# An antibody Fv against a Stenotrophomonas antitoxin

The target is the Stenotrophomonas YdaS/YdaT antitoxin: MDLLTFISDPERKRRLAALTGSSEGYLWQCATGWRNKKPSHTLARKIHLASIEISRSLECEPLSLSAIRPDIWSAEIA

The starting Fv, with each chain numbered sequentially: VH: QVQLQQWGAGLLKPSETLSLTCGVYGESFSDYNWSWVRQPPGKRLEWIGEIDDSGDTDYHPSLKSRVTISLDMSKNQFSLNLTSVTAADTAVYFCARLIFTDNPYLDPWGQGTLVTVSS VL: DIQMTQSPSFVSASVGDRVTITCRASQGIRFILAWYQQKPGKAPKLVIYAASKLQSGVPSRFSGSGSGTEFTLTISSLQPEDFATYYCQHLIRRASFGQGTKLEIK

This is the structural model for those sequences.
Amino acid sequence: MDLLTFISDPERKRRLAALTGSSEGYLWQCATGWRNKKPSHTLARKIHLASIEISRSLECEPLSLSAIRPDIWSAEIA
Amino acid sequence: QVQLQQWGAGLLKPSETLSLTCGVYGESFSDYNWSWVRQPPGKRLEWIGEIDDSGDTDYHPSLKSRVTISLDMSKNQFSLNLTSVTAADTAVYFCARLIFTDNPYLDPWGQGTLVTVSS
Amino acid sequence: DIQMTQSPSFVSASVGDRVTITCRASQGIRFILAWYQQKPGKAPKLVIYAASKLQSGVPSRFSGSGSGTEFTLTISSLQPEDFATYYCQHLIRRASFGQGTKLEIK
């Protein structure tokens, strides 16, 4: 699951914006890399946590930190 | 329903400055980006640049040194200035709204303004 | 920069024909692709967004498909009002347009 796929669902997008305090348009710009936009370290953590809450409520896959900012967090498989 | 109308001088001499204005009717600037696109006669659409509702801009690298896009929030208008024009700048110029709130696309578009740079 | 290449550059077709136009991206753009119709002397009009979603008011004979690097626009039964130039556009990092496909009456 990545940010672009996650917000492609209108309800997940709406909830993610509300829970993180970010606009829907900004989330789309981050998801498409518009003007090289990336969520900040702080916003990436908010997105991650909000996606866990949304995943429980809507029964979907949450966003990992490595999916949001792969340049900051590497995916480690144990 | 949002409508875009555009105006400005359509005939320029080389080295003059192109200046176009786009008025936005039926909606505010909030939550949208505002773009300029041009189309030389018989050629493809070429994205010039955009301005967001906070006044931050981004321009196509090939035009960046000559282009300025500006907002006037009080008049609900945005503008394009392109300096030092040549015959290569002859095109139809369009304003358009860039939507990010659902999926990214340009809608609506202004009616277009033909700008001719004489020799 | 992500380059968009359309094929064919021209289509000559008759009313009632099925027409398919292809757009290819130089890098993956997922589904972040729009199709526009432009008639002479007019502004472009959005037909398809998100590669496959039909814009409100556009006839259902228009459809889009594809993801990643290859995309198609299909008109299932060509009507007289469909003769126009069609442009694809990606919106990854920056907006960029294909060179266009001109659809002419045979």

All structures and binding outcomes here were predicted computationally, and none was measured.

## Around the target's Trp34 and Arg35

The first trial changed heavy aspartate 52 to tryptophan, at a CDR-H2 position that formed a salt bridge with the target's Arg35. The calculation strongly disfavored it. No reliable binding pose emerged, probably because a bulky, neutral ring could not stand in for a small acid facing a positive charge.

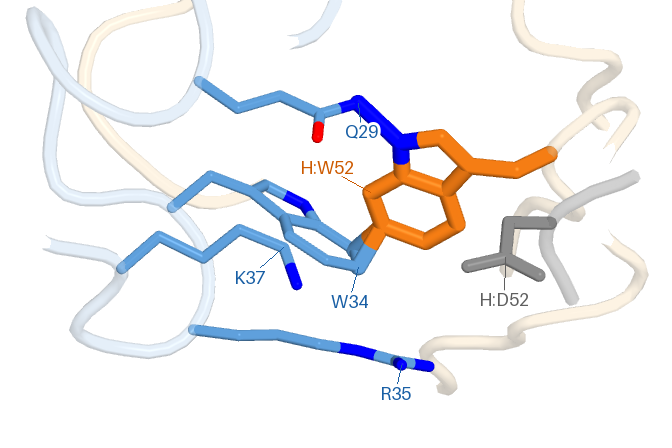
Heavy aspartate 52 to tryptophan near the target's Gln29, Trp34, Arg35 and Lys37, with the old side chain gray, the new one orange and target residues blue. Only one of the repeated predictions is pictured each time, with dashes for its possible hydrogen bonds; the description keeps to bonds found in a majority of the models.

Next came heavy leucine 98 to serine in CDR-H3, where the leucine lay against the target's Trp34. This replacement was heavily disfavored, and the complex could not be modelled with confidence. Serine is short and polar, so it likely withdrew hydrophobic support from the indole ring.

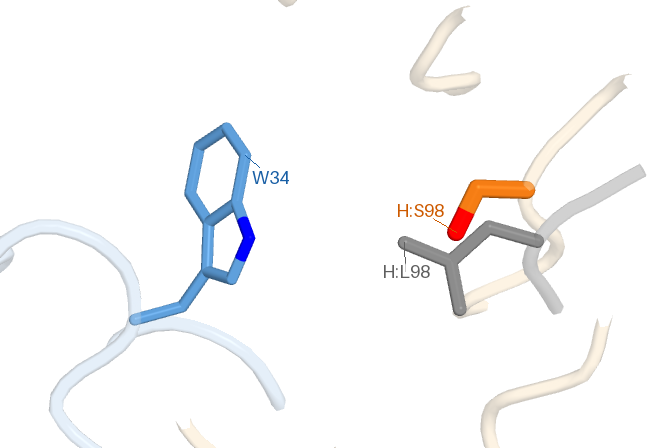
Heavy leucine 98 to serine beside the target's Trp34.

## The target's helices and adjoining loops

The third trial paired heavy phenylalanine 100 to asparagine with light alanine 95 to methionine. Heavy Phe100 rested on the target's Gly25, Trp28, Gln29 and Trp34, while light Ala95 only grazed that same Trp34. The pair was strongly disfavored and left the pose uncertain. Losing the aromatic ring was a plausible cause, although the longer methionine may also have crowded the interface.

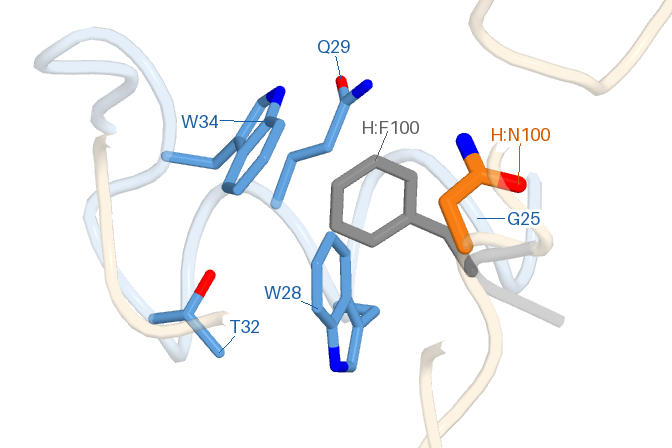
Heavy phenylalanine 100 to asparagine among the target's Gly25, Trp28, Gln29, Thr32 and Trp34.

Light arginine 30 to aspartate was then combined with light isoleucine 92 to lysine. On the target, the arginine made a salt bridge to Asp2, leaned on Leu4 and hydrogen-bonded to Thr5, and the isoleucine touched Thr32. The calculation disfavored the combination. It found no dependable pose, which could reflect an acid facing the target's Asp2, a charge at a packing position, or both.

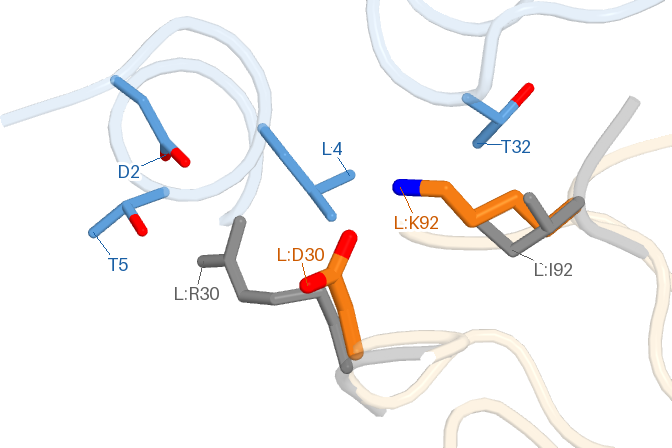
Light arginine 30 to aspartate and isoleucine 92 to lysine, overlaid on the earlier design's pose, with the target's Asp2, Leu4, Thr5 and Thr32.

The fifth trial made a single replacement, heavy phenylalanine 100 to leucine, at the position spanning the target's Trp28 and Trp34. It was disfavored by a wide margin, with no convincing pose. Hydrophobicity alone was apparently insufficient, suggesting that the site needed the breadth and flatness of a ring.

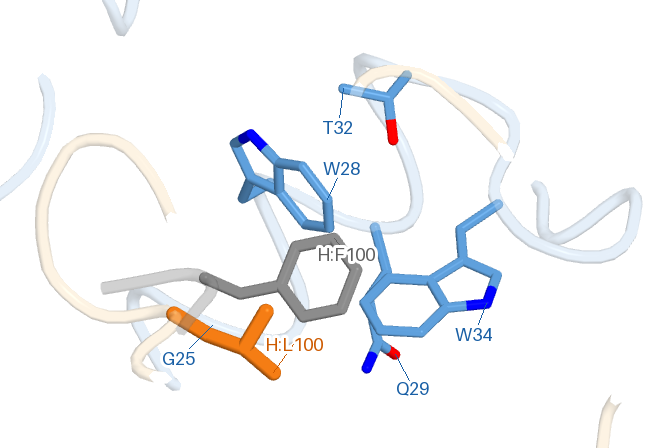
Heavy phenylalanine 100 to leucine with the target's Gly25, Trp28, Gln29, Thr32 and Trp34.

## CDR-H2 and the contacts around Thr32

Heavy phenylalanine 29 to leucine and heavy aspartate 58 to glycine were tested together. The CDR-H1 phenylalanine had no consistent target contact, whereas the aspartate lay against the target's Arg35. The calculation favored the pair, which became the incumbent, the design carried forward. Heavy Leu29 likewise made no lasting contact and Gly58 hardly reached the arginine, but heavy Asp56 gained a salt bridge to it. Removing one acid may have freed Arg35 to pair with another, though neither replacement was tested alone.

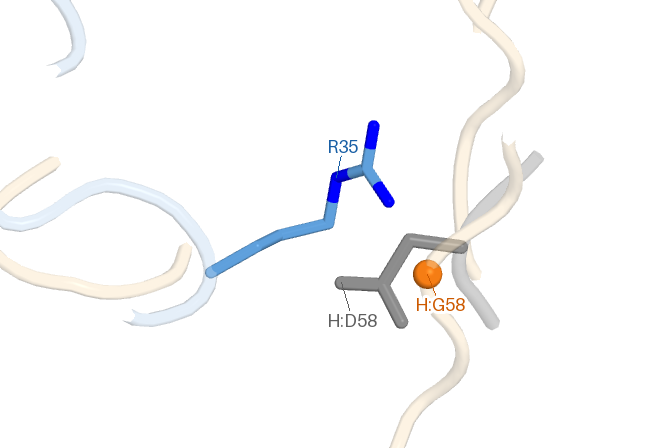
Heavy aspartate 58 to glycine beside the target's Arg35.

The seventh trial shortened light isoleucine 32 to valine in CDR-L1, where the incumbent touched the target's Leu4 and Thr32. Valine was favored by the calculation and carried forward. It kept the same partners, so the contacts did not explain the gain, although a smaller branched side chain may have fitted more easily.

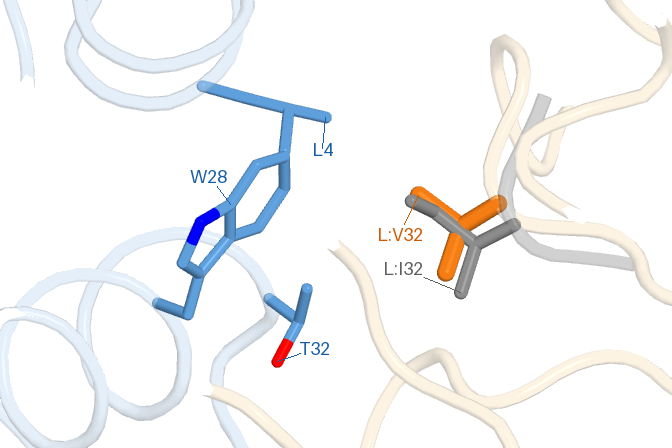
Light isoleucine 32 to valine near the target's Leu4, Trp28 and Thr32.

Heavy proline 104 to glutamate altered a CDR-H3 residue that sat against the target's Trp28. The calculation came out strongly against it and could not place the antibody reliably. Glutamate probably both loosened the loop and put a charge where a nonpolar ring had met the indole.

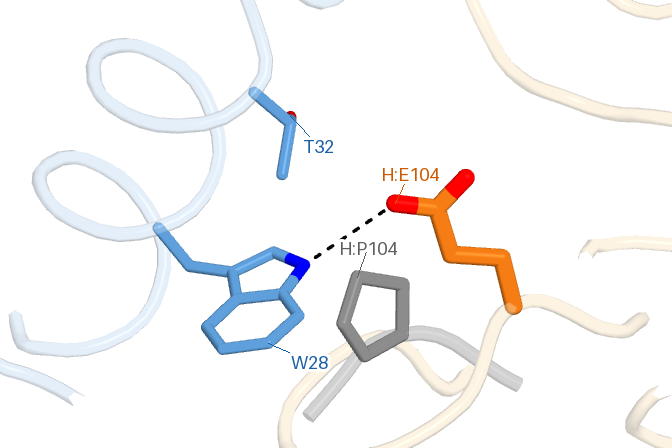
Heavy proline 104 to glutamate near the target's Trp28 and Thr32.

The ninth trial combined heavy glutamate 50 to proline, heavy phenylalanine 100 to serine and light arginine 93 to serine. Heavy Glu50 touched the target's Trp34 and Arg35, with a hydrogen bond to the former and a salt bridge to the latter. Heavy Phe100 still spanned the target's tryptophans, and light Arg93 made backbone hydrogen bonds with its Thr32 and Arg35. This set was heavily disfavored. No trustworthy pose remained, and the cost could not be assigned to any one replacement.

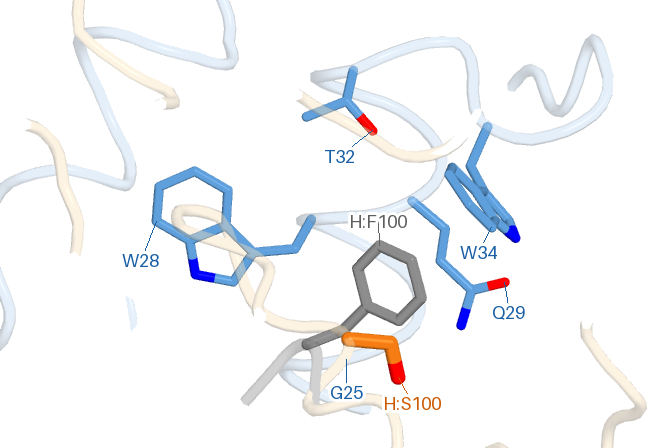
Heavy phenylalanine 100 to serine, overlaid on the earlier design's pose, with the target's Gly25, Trp28, Gln29, Thr32 and Trp34.

Light isoleucine 92 to leucine moved only a branch point in the CDR-L3 side chain touching the target's Thr32. The result was disfavored relative to the incumbent. Leucine still reached Thr32, but neighboring light Leu91 lost its contact with the target's Trp34. Isoleucine's shape may have helped position the surrounding loop.

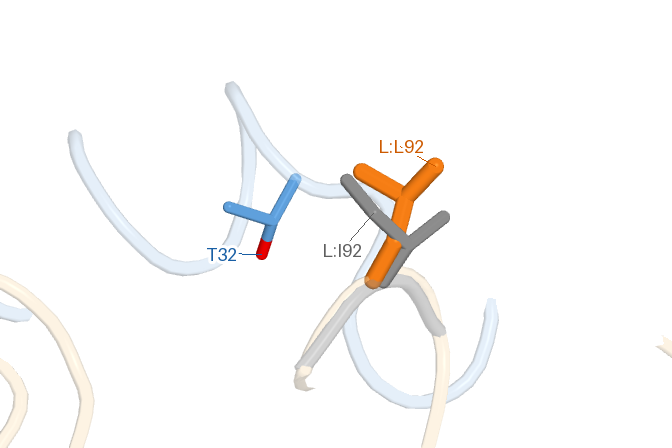
Light isoleucine 92 to leucine beside the target's Thr32.

The eleventh trial changed heavy threonine 57 to proline, at a CDR-H2 position with a backbone hydrogen bond to the target's Arg35. Favored by the calculation, this variant became the incumbent. The hydrogen bond survived, while heavy Glu50 stopped packing against Arg35 but kept its salt bridge. Proline can still accept a hydrogen bond at its carbonyl, and it may have stiffened the loop in a suitable shape.

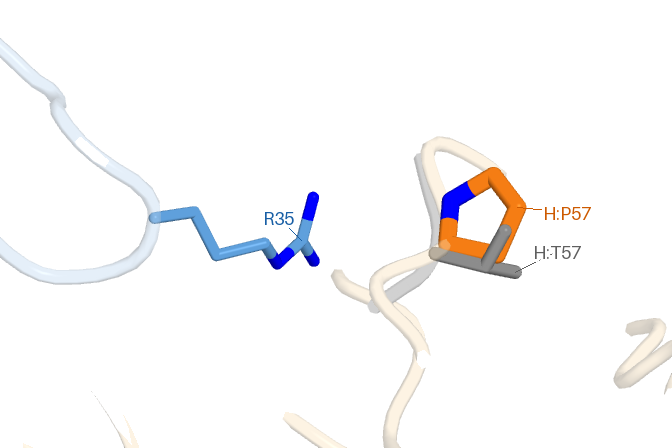
Heavy threonine 57 to proline beside the target's Arg35.

## CDR-H3 and the surrounding loops

Heavy glycine 58 to tyrosine accompanied heavy phenylalanine 100 to methionine. The glycine only brushed the target's Arg35, while the phenylalanine contacted its Gly25, Trp28, Gln29 and Trp34. Together they were strongly disfavored, and the pose became uncertain. Methionine may have failed to mimic the ring, as leucine seemed to, but tyrosine could also have crowded Arg35.

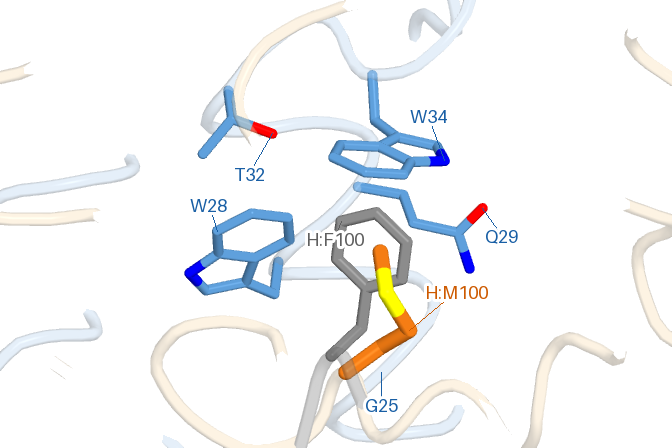
Heavy phenylalanine 100 to methionine with the target's Gly25, Trp28, Gln29, Thr32 and Trp34.

The thirteenth trial brought heavy aspartate 102 to arginine, heavy asparagine 103 to glycine and light arginine 94 to asparagine. By then heavy Asp102 only skimmed the target's Lys13 and Trp28, heavy Asn103 lay against that Trp28, and light Arg94 grazed the target's Trp34. The calculation favored the set, and all three were kept. The new residues made only faint contacts, but heavy Thr101 gained packing against the target's Glu24 as heavy Phe100 lost it with Gly25. CDR-H3 may have settled differently, though no single replacement could be credited.

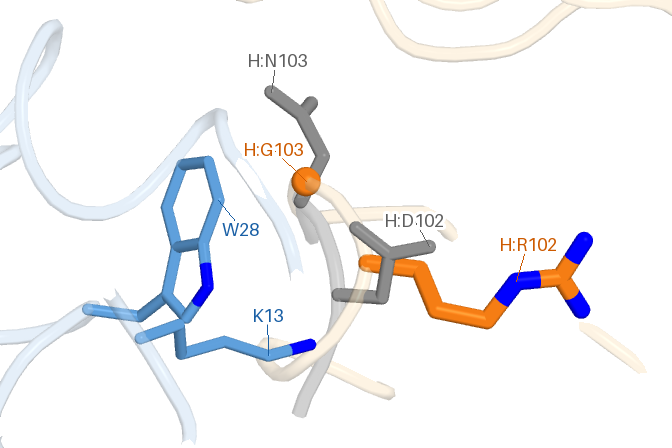
Heavy aspartate 102 to arginine and asparagine 103 to glycine near the target's Lys13 and Trp28.

Another trial joined heavy glutamate 50 to methionine, heavy aspartate 52 to tryptophan and light phenylalanine 31 to methionine. Heavy Glu50 engaged the target's Trp34 and Arg35, heavy Asp52 now formed a salt bridge with its Lys37, and light Phe31 covered its Leu4, Ser8 and Trp28. The combination was disfavored by a large margin, without a credible pose. Stripping acids from beside a basic loop was a likely cause, and the tryptophan had already been costly alone.

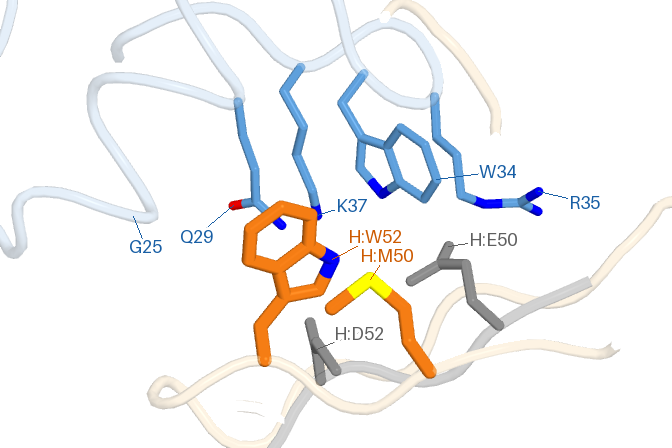
Heavy aspartate 52 to tryptophan and glutamate 50 to methionine with the target's Gly25, Gln29, Trp34, Arg35 and Lys37.

Heavy aspartate 56 to tyrosine changed a residue that held the target's Arg35 through both a backbone hydrogen bond and a salt bridge. The calculation was essentially indifferent, so the incumbent stayed. The salt bridge vanished but the backbone bond persisted, suggesting that this charge was dispensable, perhaps because heavy Glu50 also paired with the arginine.

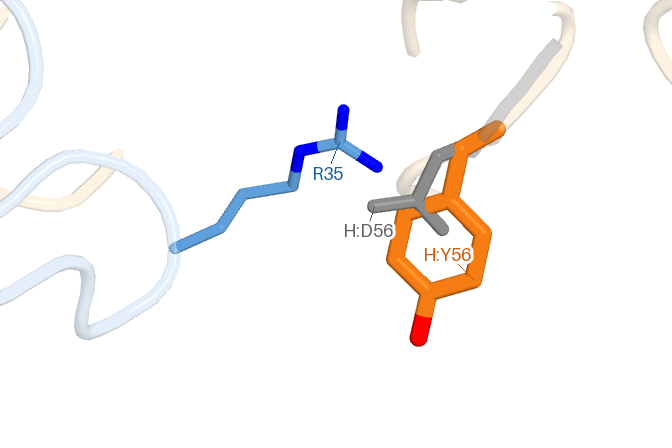
Heavy aspartate 56 to tyrosine beside the target's Arg35.

The sixteenth trial paired heavy glycine 103 to phenylalanine with light isoleucine 92 to glutamate. The glycine lightly touched the target's Trp28, and the isoleucine rested on its Thr32. The calculation strongly disfavored the pair. The pose shifted, leaving the phenylalanine without a steady partner and the glutamate just brushing the target's Trp34. Heavy Thr101 lost the target's Lys13 and Glu24, and heavy Pro104 lost its Trp28. New contacts, including a hydrogen bond from heavy Asn33 to the target's Gln29, evidently did not compensate. Added bulk, added charge or both may have displaced the antibody.

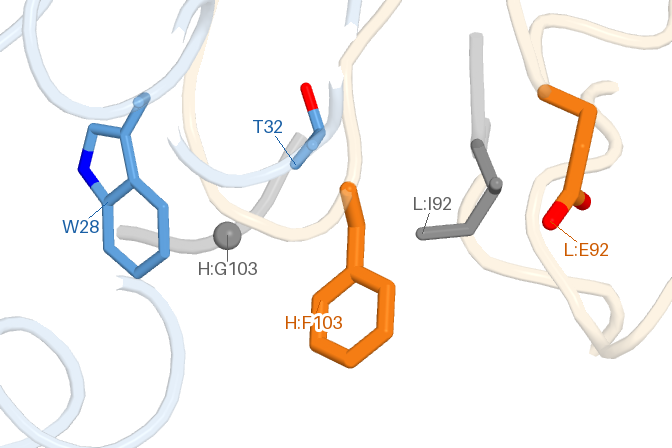
Light isoleucine 92 to glutamate and heavy glycine 103 to phenylalanine near the target's Trp28 and Thr32.

## The whole interface

The best design was the incumbent from the thirteenth trial: VH: QVQLQQWGAGLLKPSETLSLTCGVYGESLSDYNWSWVRQPPGKRLEWIGEIDDSGDPGYHPSLKSRVTISLDMSKNQFSLNLTSVTAADTAVYFCARLIFTRGPYLDPWGQGTLVTVSS VL: DIQMTQSPSFVSASVGDRVTITCRASQGIRFVLAWYQQKPGKAPKLVIYAASKLQSGVPSRFSGSGSGTEFTLTISSLQPEDFATYYCQHLIRNASFGQGTKLEIK

It carried heavy Leu29, Pro57, Gly58, Arg102 and Gly103, with light Val32 and Asn94. The calculation favored it strongly over the start and modelled its interface with confidence.

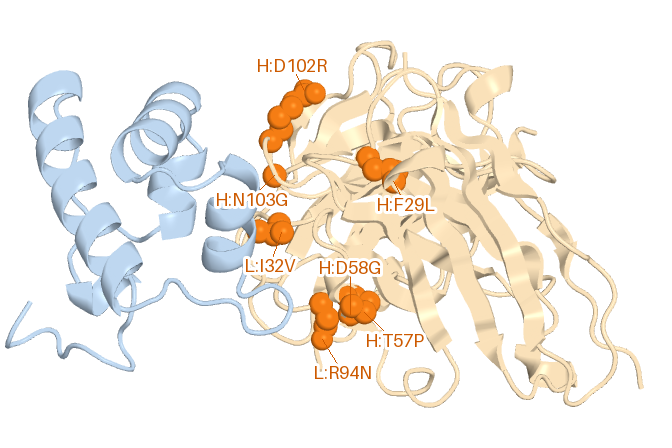
The final complex, with the target pale blue, the antibody pale orange and side chains that differ from the start as orange spheres.

For this target, the predictions favored close nonpolar packing around its Trp28 and Trp34, supplied by an aromatic ring at heavy 100, leucine at heavy 98 and proline at heavy 104. Near the target's Leu4 and Thr32, they preferred valine at light 32 and isoleucine at light 92.

The favored designs also kept acids at heavy 50 and 52 facing the target's Arg35 and Lys37, light Arg30 facing its Asp2, and light Phe31 against its Leu4 and Trp28. Of these, only heavy 52 was tested alone. Backbone hydrogen bonds to the target's Arg35 came from heavy 56, heavy 57 and light 93, with proline preferred at heavy 57 and the charge at heavy 56 optional.

The predicted gains came from positions with light, peripheral or backbone contacts and from a small trim at light 32. The predictions argued against removing the ring at heavy 100, putting polar or charged side chains at the central packing positions, and trading the acid at heavy 52 for bulk.